Student: The target is a sensor histidine kinase from an unclassified Streptomyces. Its surface mixes acidic glutamates with histidines, small hydrophobic side chains and exposed strand backbone, so a binder has to satisfy charge and polarity without giving up close packing. Here are the two sequences, each numbered sequentially along its own chain.
Target: MHDFVAHDISGIVVQAQAARFVAATDPAHAVLALERIEKAGLSALAAMDRTVRMLHGPEAAATEPLPDVSQLHLLVENFTVAGATEAHLDLPHPVTERLSREAGSVAYRIVVEGLTNIRRHAPDASRATVAFTPTATTVEIRITNDRGAGPSARRAPRSGGLGLPALTEHAQALGGTLAAGPHGDGGWQLTAVLPAAPPKEKSP
Starting nanobody: QVQLVESGGGLVRTGGSLRLSCAASGSTSSLYRFKWYRQAPGLQREWIATILRNGRVNYASSVEGRFTGSRENEETVYLYLNNLEPEDTAVYYCEVIVLRTGESYWGQGTQVTVSS

The two are predicted to dock like this:
Amino acid sequence: MHDFVAHDISGIVVQAQAARFVAATDPAHAVLALERIEKAGLSALAAMDRTVRMLHGPEAAATEPLPDVSQLHLLVENFTVAGATEAHLDLPHPVTERLSREAGSVAYRIVVEGLTNIRRHAPDASRATVAFTPTATTVEIRITNDRGAGPSARRAPRSGGLGLPALTEHAQALGGTLAAGPHGDGGWQLTAVLPAAPPKEKSP
Amino acid sequence: QVQLVESGGGLVRTGGSLRLSCAASGSTSSLYRFKWYRQAPGLQREWIATILRNGRVNYASSVEGRFTGSRENEETVYLYLNNLEPEDTAVYYCEVIVLRTGESYWGQGTQVTVSS
Repeated sequence: MHDFVAHDISGIVVQAQAARFVAATDPAHAVLALERIEKAGLSALAAMDRTVRMLHGPEAAATEPLPDVSQLHLLVENFTVAGATEAHLDLPHPVTERLSREAGSVAYRIVVEGLTNIRRHAPDASRATVAFTPTATTVEIRITNDRGAGPSARRAPRSGGLGLPALTEHAQALGGTLAAGPHGDGGWQLTAVLPAAPPKEKSP
Repeated sequence: QVQLVESGGGLVRTGGSLRLSCAASGSTSSLYRFKWYRQAPGLQREWIATILRNGRVNYASSVEGRFTGSRENEETVYLYLNNLEPEDTAVYYCEVIVLRTGESYWGQGTQVTVSS
């Protein structure tokens, strides 16, 4: 019962975010995604209603429908499918165990924003990379794109505004950072650092 | 847990053709990305094609124009090897990535041998 509700809600959020990638270019596919979201939502509500009736305390029974970093593989696939930029995800397995639920949710939103910014500011990019690099106490999230197929580094004026102030504040509230800037030969990079639990180890 | 079954390898003469297949099983709700690789004796494993969930295929430059990937359904993909040369002799591997979890699974490989 609990597994069905959690999976349905996580899938709904990922499908909704993916549908936003295609809404302008493939509206018919976006409508199909909305139908799937509706069916999954109705199924999750039915399962939650049975679970809540069996448990006391609605807050204790309710799971926030937040995607976590395990959902990034589907997000990156949907981004790649929806456009010309091929995105690659480098997500080492230990990262999923080391982020808190809140940090994982922020990490997911940072990737959504980074990929959205690539589509808006670098539509000619051929490759994008989403890489997670853990350290002893943090995880670094790096989202990069290349210049693309154009003959020059940038054809359009480079925008200084990425529309990230809310995510920067959220990362800072968790004790992390968020920054963006030029990268390589005409590419762009978004870098976030979030706190992470240390790996388990034996201590004297 | 996902199991992969690769098939279609064999011995073929230069200029011949083969169809490789890869079938994934073990999850009724999983979404799959498929990749094809090959490994000749003494060489590093080489990526040759990626078959996306919507059926779009990206190719390595070494095989573009001669090899064709296709997706039959959510669980089965093909790789058509055309105009084979002795340099195409290798073990061909399928990798599947389960998109909901990020888990990667590999097949056992299927041998392709091209004789003159």
What can be said about how they fit together?

Tutor: Very little at first, because the starting design has no confident predicted pose. Computation, not experiment, supplies every structure here and every verdict that a mutation helps, hurts or changes nothing. Whether any of these designs really binds is unknown. The start serves as the first reference.

Student: Take Arg33Asn in CDR1 with Arg56His in CDR2. Both trade a long, positively charged side chain for a shorter one.

Tutor: This mutant scores below the reference, which stays as it is. Neither version has a trustworthy pose, so no contact can explain the drop. Two arginines changed at once, and neither can be singled out.

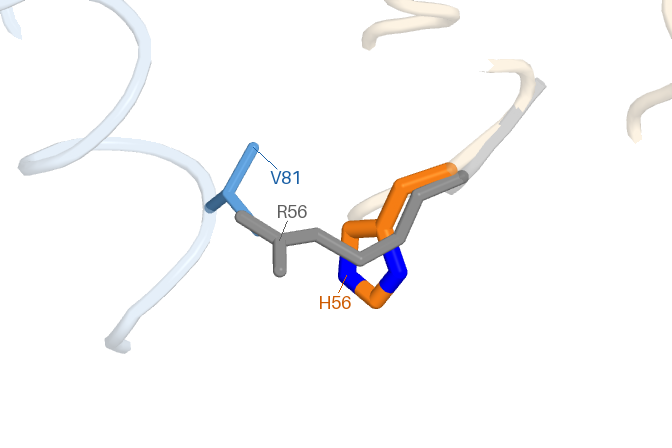
Close-up of Arg56His near target Val81, with the old side chain gray, the new one orange and the target blue; the old binder is laid onto the new pose. In every panel, a dashed line is a polar contact in that particular model; only those that persist from model to model count as bonds in the text.

Student: What about CDR3, with Leu99Thr and Arg100Tyr? One swaps a greasy side chain for a small polar one, the other a charge for an aromatic ring.

Tutor: It also ranks below the reference, so Leu99 and Arg100 remain. The model still places neither version reliably, and the contacts are silent on the reason.

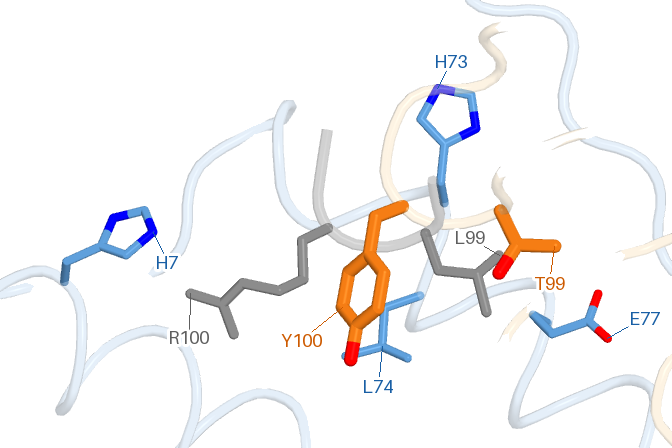
Close-up of Leu99Thr and Arg100Tyr with target His7, His73, Leu74 and Glu77.

Student: Next come Arg53Thr and Asn58Gly in CDR2 with Ser104Arg in CDR3. A positive charge leaves one loop and another enters a different loop.

Tutor: The score falls beneath the reference again, and none of the three is kept. Without a dependable pose, this shows only that the trio doesn't help in this background. It doesn't condemn any one member.

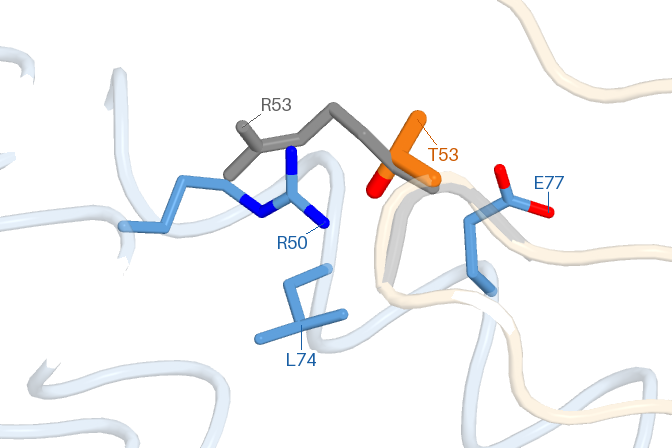
Close-up of Arg53Thr with target Arg50, Leu74 and Glu77, the old binder laid onto the new pose.

Student: Would Arg56Phe in CDR2 and Arg100Asn in CDR3 do better? Both remove positive charge, and the first adds an aromatic ring.

Tutor: No, the reference outscores this mutant and both arginines stay. The interface remains unresolved in the model, so the cause is open.

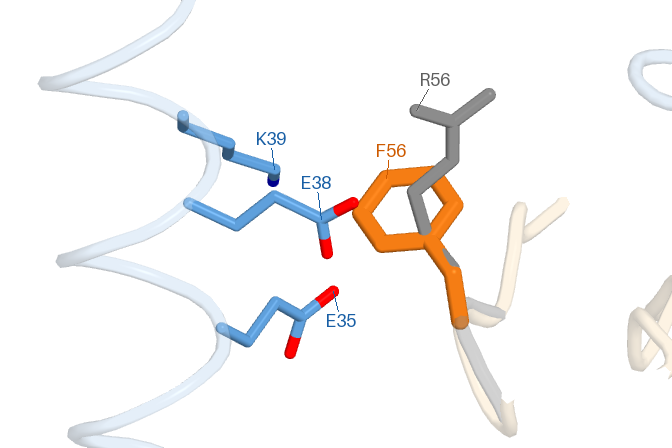
Close-up of Arg56Phe with target Glu35, Glu38 and Lys39, the old binder laid onto the new pose.

Student: Now four together: Leu31Arg in CDR1, Leu52Lys and Arg56Met in CDR2, and Arg100Gln in CDR3. Charge moves onto two leucine positions and off two arginine positions.

Tutor: That reshuffling scores below the reference, which is unchanged. With no reliable placement before or after, the loss can't be assigned to a position.

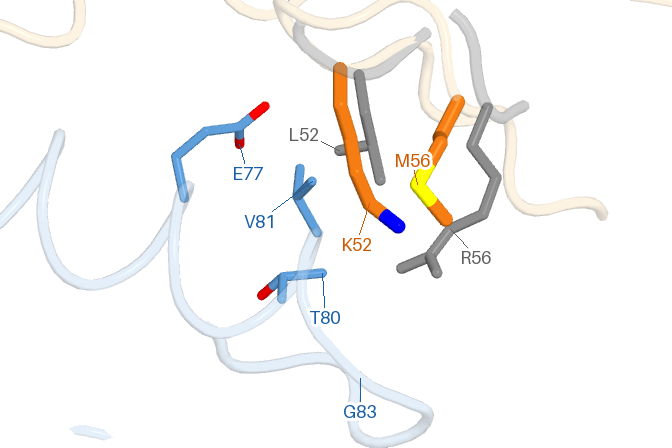
Close-up of Leu52Lys and Arg56Met with target Glu77, Thr80, Val81 and Gly83.

Student: Suppose Leu31Arg is combined with three CDR2 mutations: Arg53Lys, which keeps the charge, Arg56Ile, which removes it, and Asn58Thr, which stays polar.

Tutor: The mutant does worse than the reference, and nothing carries forward. Again there is no secure pose to consult. Arg56 has now been replaced in several ways without a gain, though always alongside other mutations.

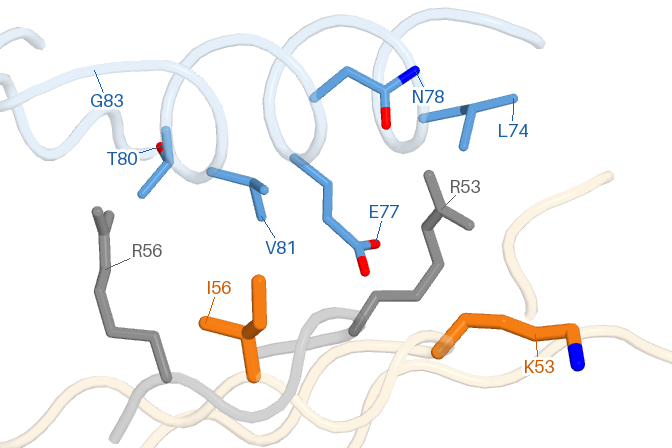
Close-up of Arg53Lys and Arg56Ile with target Leu74, Glu77, Asn78, Thr80, Val81 and Gly83.

Student: And Arg56Glu in CDR2 with Leu99Pro, Thr101Ile and Gly102Arg in CDR3? That reverses a charge and puts a stiff proline into the long loop.

Tutor: It ranks under the reference, so all four original residues stay. A glutamate facing an acidic surface could be repelled, but the model gives no firm contacts to test that idea.

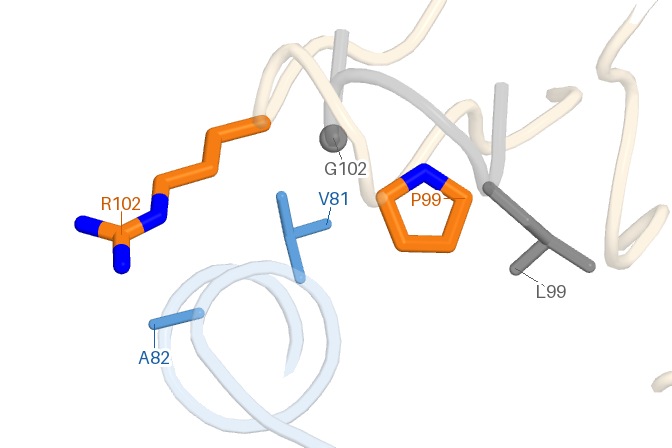
Close-up of Leu99Pro and Gly102Arg with target Val81 and Ala82, the old binder laid onto the new pose.

Student: Consider Leu52Tyr, Arg53Thr and Asn54Arg in CDR2 with Ser104Arg in CDR3.

Tutor: The modelled interface improves, and this mutant becomes the reference. It now has a confident pose. Tyr52 packs against target Glu77, Thr80 and Val81 and hydrogen-bonds to Glu86. Thr53 hydrogen-bonds to Glu77 through both its backbone and its side chain, while Arg54 lies against Val81. Arg104 makes no steady contact. Plausibly, tyrosine helps by joining an aromatic face to a polar hydroxyl, but the four mutations came together. Arg53Thr and Ser104Arg had already appeared in a losing trio, so they were not enough in that company.

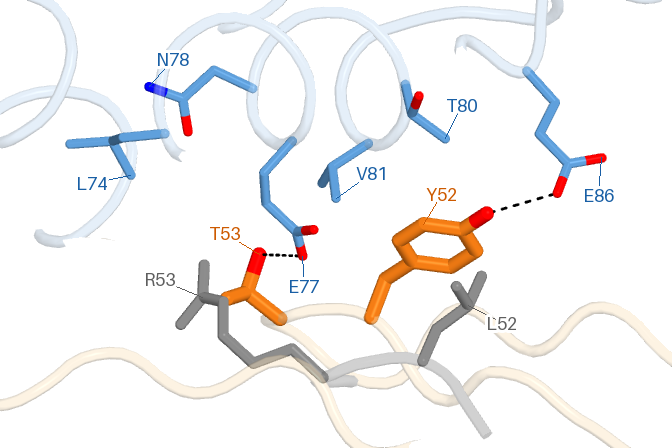
Close-up of Leu52Tyr and Arg53Thr with target Leu74, Glu77, Asn78, Thr80, Val81 and Glu86.

Student: From that reference, try Arg54Asn, which restores the original residue, and Asn58Ser, also in CDR2.

Tutor: This scores above the reference and replaces it. Asn54 still packs on Val81. Position 58, however, gives up contact: Asn58 hydrogen-bonded to and packed on Glu86, whereas Ser58 only grazes it. The listed contacts therefore don't account for the gain. One possibility is that a charged arginine was poorly matched to a hydrophobic valine.

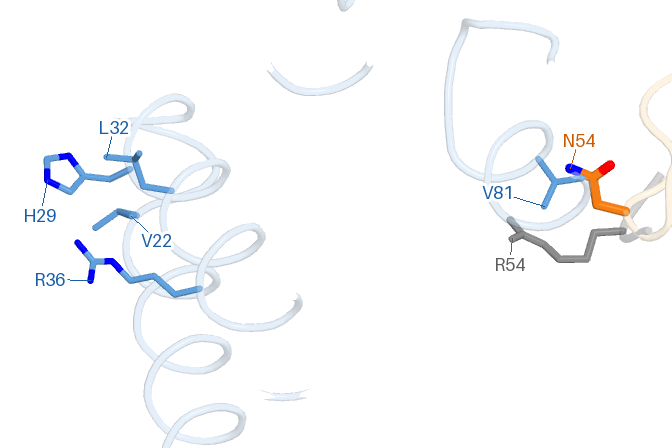
Close-up of Arg54Asn with target Val22, His29, Leu32, Arg36 and Val81.

Student: Now Arg33Asn in CDR1, Tyr52Val and Asn54Thr in CDR2, and Gly102Asp in CDR3.

Tutor: The score drops far below the reference, and the confident pose disappears. In the reference, Arg33 forms a salt bridge with target Glu77, and Tyr52 packs on Glu77, Thr80, Val81 and Glu86 while hydrogen-bonding to Glu86. Asn54 rests on Val81, and Gly102 just meets His73. Valine's side chain can't hydrogen-bond, which may contribute, but four simultaneous changes hide each one's share.

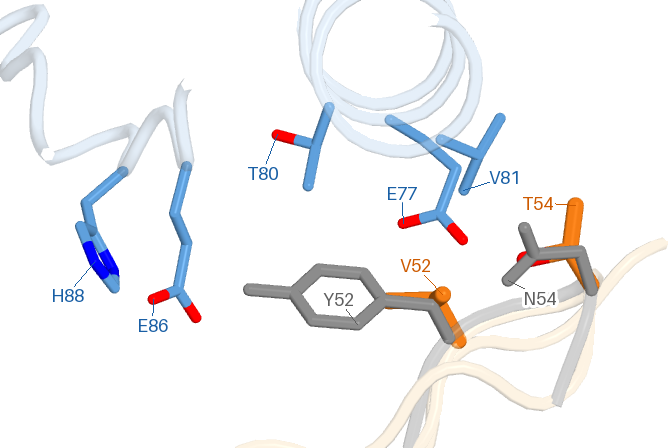
Close-up of Tyr52Val and Asn54Thr, laid onto the earlier design's pose, with target Glu77, Thr80, Val81, Glu86 and His88.

Student: What if only CDR1 changes, with Tyr32Phe and Arg33Ser?

Tutor: The modelled interface deteriorates badly, again without a confident pose, so the reference holds. Tyr32 had no steady contact with the target, while Arg33 had its salt bridge with Glu77. Losing that bridge is an obvious suspect, but the pair can't show whether it is to blame.

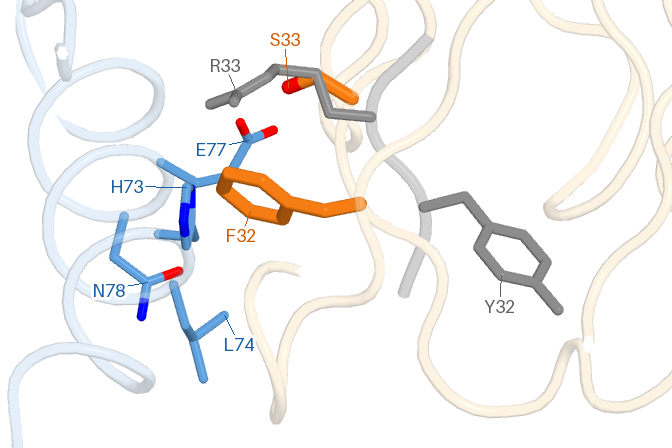
Close-up of Tyr32Phe and Arg33Ser, laid onto the earlier design's pose, with target His73, Leu74, Glu77 and Asn78.

Student: Then take Arg33Ser with different partners: Ser29Val, also in CDR1, and Ser58Gly in CDR2.

Tutor: This mutant scores far above the reference and takes its place. Ser33 gives up the salt bridge but hydrogen-bonds to the same Glu77. Val29 makes no steady contact, and Gly58 only skims Glu86 and Arg127. The pose shifts, and unmutated binder residues gain contacts: Lys35 hydrogen-bonds to the backbone of Leu89, Trp47 packs on His88, and Tyr52 adds a hydrogen bond to the backbone of Ala87. Smaller side chains at 33 and 58 may permit this closer fit, though no single mutation is isolated. Arg33Ser is clearly not fatal in itself.

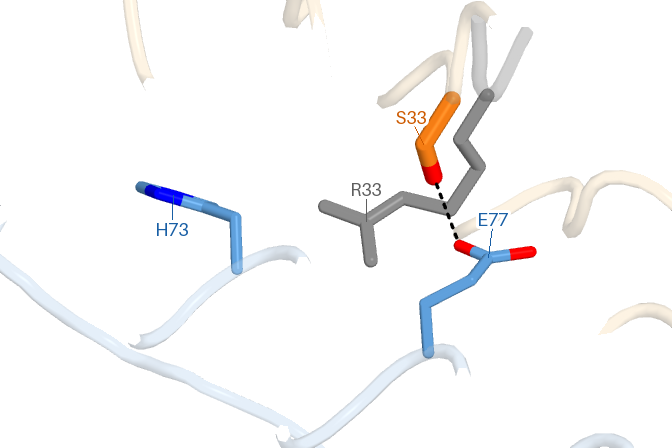
Close-up of Arg33Ser with target His73 and Glu77.

Student: With that as the reference, how do Asn54Arg in CDR2 and Thr101Lys in CDR3 fare? Both add a long, positive side chain.

Tutor: They score far below the reference, and the confident pose is lost. Asn54 had packed on Val81, and Thr101 had made slight contact with Ser70. Long charged chains may fit poorly beside such small neighbours, but the two mutations aren't separated.

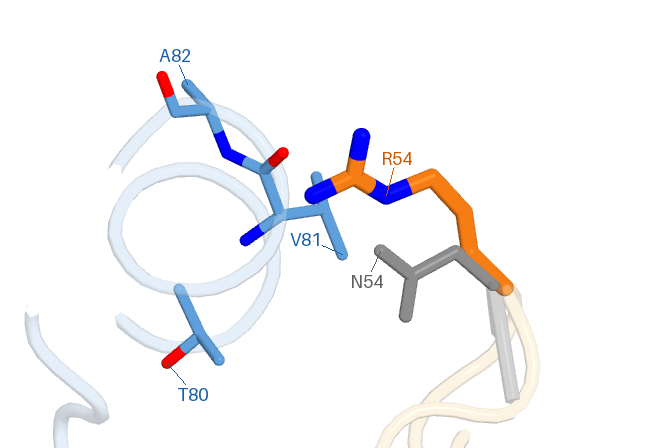
Close-up of Asn54Arg, laid onto the earlier design's pose, with target Thr80, Val81 and Ala82.

Student: Try more bulk instead: Thr53Phe, with Asn54Gly beside it in CDR2, and Arg104Trp in CDR3.

Tutor: The reference stays far ahead; this mutant has no confident pose. Thr53 had hydrogen-bonded to Glu77 through backbone and side chain, and Asn54 had packed on Val81. Arg104, now engaged, had packed on His73 and His93 and hydrogen-bonded to the backbone of Leu91. Phenylalanine's side chain can't replace threonine's hydrogen bond, a likely but unisolated part of the loss.

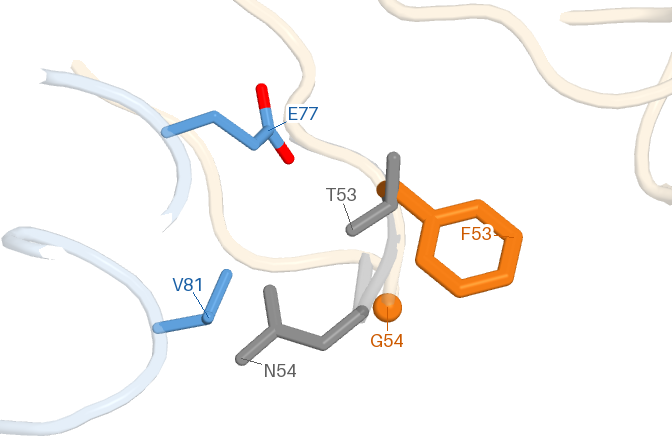
Close-up of Thr53Phe and Asn54Gly, laid onto the earlier design's pose, with target Glu77 and Val81.

Student: Ser33Gly in CDR1 and Tyr52Phe in CDR2 look gentler. Each takes away a hydroxyl, and the aromatic ring remains.

Tutor: Yet the score falls far below the reference, and the pose is no longer confident. Ser33 had hydrogen-bonded to Glu77, and Tyr52 to Glu86 and the backbone of Ala87. The likely reason is that neither replacement side chain can hydrogen-bond. Which hydroxyl matters more remains unknown.

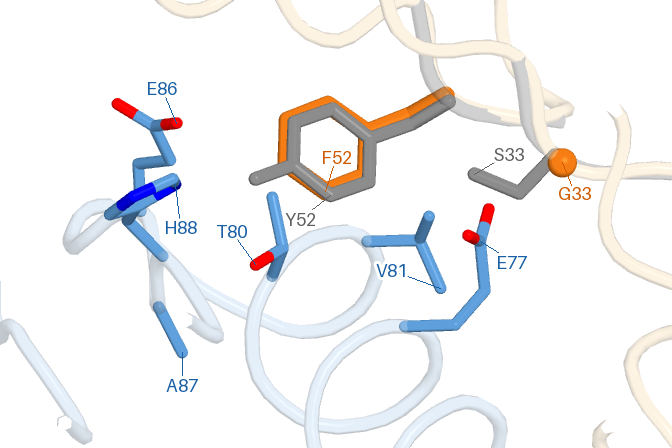
Close-up of Tyr52Phe and Ser33Gly, laid onto the earlier design's pose, with target Glu77, Thr80, Val81, Glu86, Ala87 and His88.

Student: How about Ser33Tyr in CDR1, Tyr59Ala in CDR2 and Arg104Asn in CDR3?

Tutor: This too lands far below the reference, which is retained. Tyr33 exchanges the hydrogen bond to Glu77 for packing and a hydrogen bond at His73. Ala59 keeps the backbone hydrogen bond to Arg127 that Tyr59 made. Asn104 loses Arg104's contacts with His73, His93 and Leu91, perhaps because it is shorter. The three effects can't be separated.

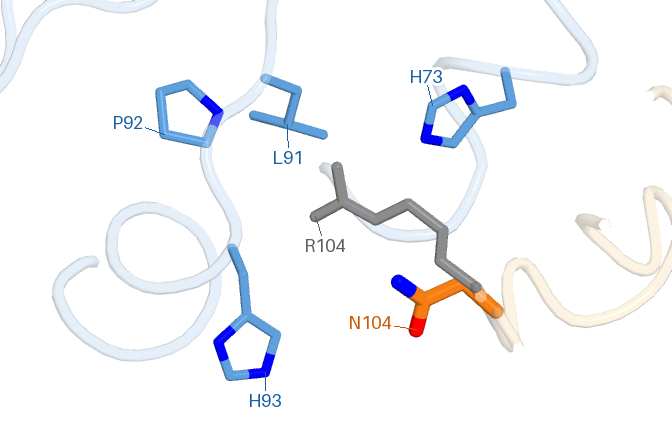
Close-up of Arg104Asn with target His73, Leu91, Pro92 and His93.

Student: Which design is best overall, then?

Tutor: The one that gained Ser29Val, Arg33Ser and Ser58Gly. It scores far above the start, and its predicted interface is confident.
Best design: QVQLVESGGGLVRTGGSLRLSCAASGSTVSLYSFKWYRQAPGLQREWIATIYTNGRVGYASSVEGRFTGSRENEETVYLYLNNLEPEDTAVYYCEVIVLRTGERYWGQGTQVTVSS

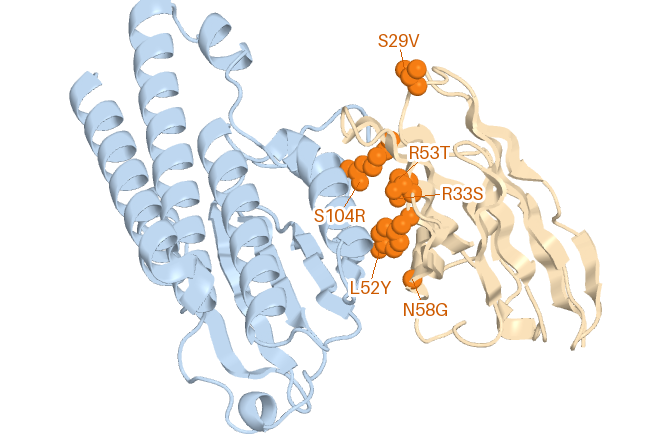
The whole final complex, with the target pale blue, the binder pale orange, and side chains that differ from the start as orange spheres.

Student: So what does this target want from a binder?

Tutor: The predictions favor a polar, closely packed CDR2. Position 52 wants tyrosine, with both ring and hydroxyl; leucine, lysine, valine and phenylalanine all belong to weaker-scoring designs. Position 53 suits threonine, small and able to hydrogen-bond to Glu77, and position 54 suits asparagine against Val81. Arg56 is worth keeping: it hydrogen-bonds to the backbone of Thr80, Gly83 and Ala84, and no replacement came with a gain, though none was tested alone.

At position 33, a small hydroxyl-bearing serine serves Glu77 in the best design, but its success depends on its companions. In CDR3, Leu99 offers a hydrophobic surface to His73, Leu74 and Glu77, while Arg104 reaches His73, His93 and the backbone of Leu91. Lys35 and Trp47 add support at Leu89 and His88.

What to avoid, as far as these combined mutations can show, is removing hydrogen-bonding groups near Glu77 and Glu86, putting a long charge beside Val81, or shortening Arg104. Charge alone is a poor guide: the best design replaces a salt bridge to Glu77 with a neutral hydrogen bond.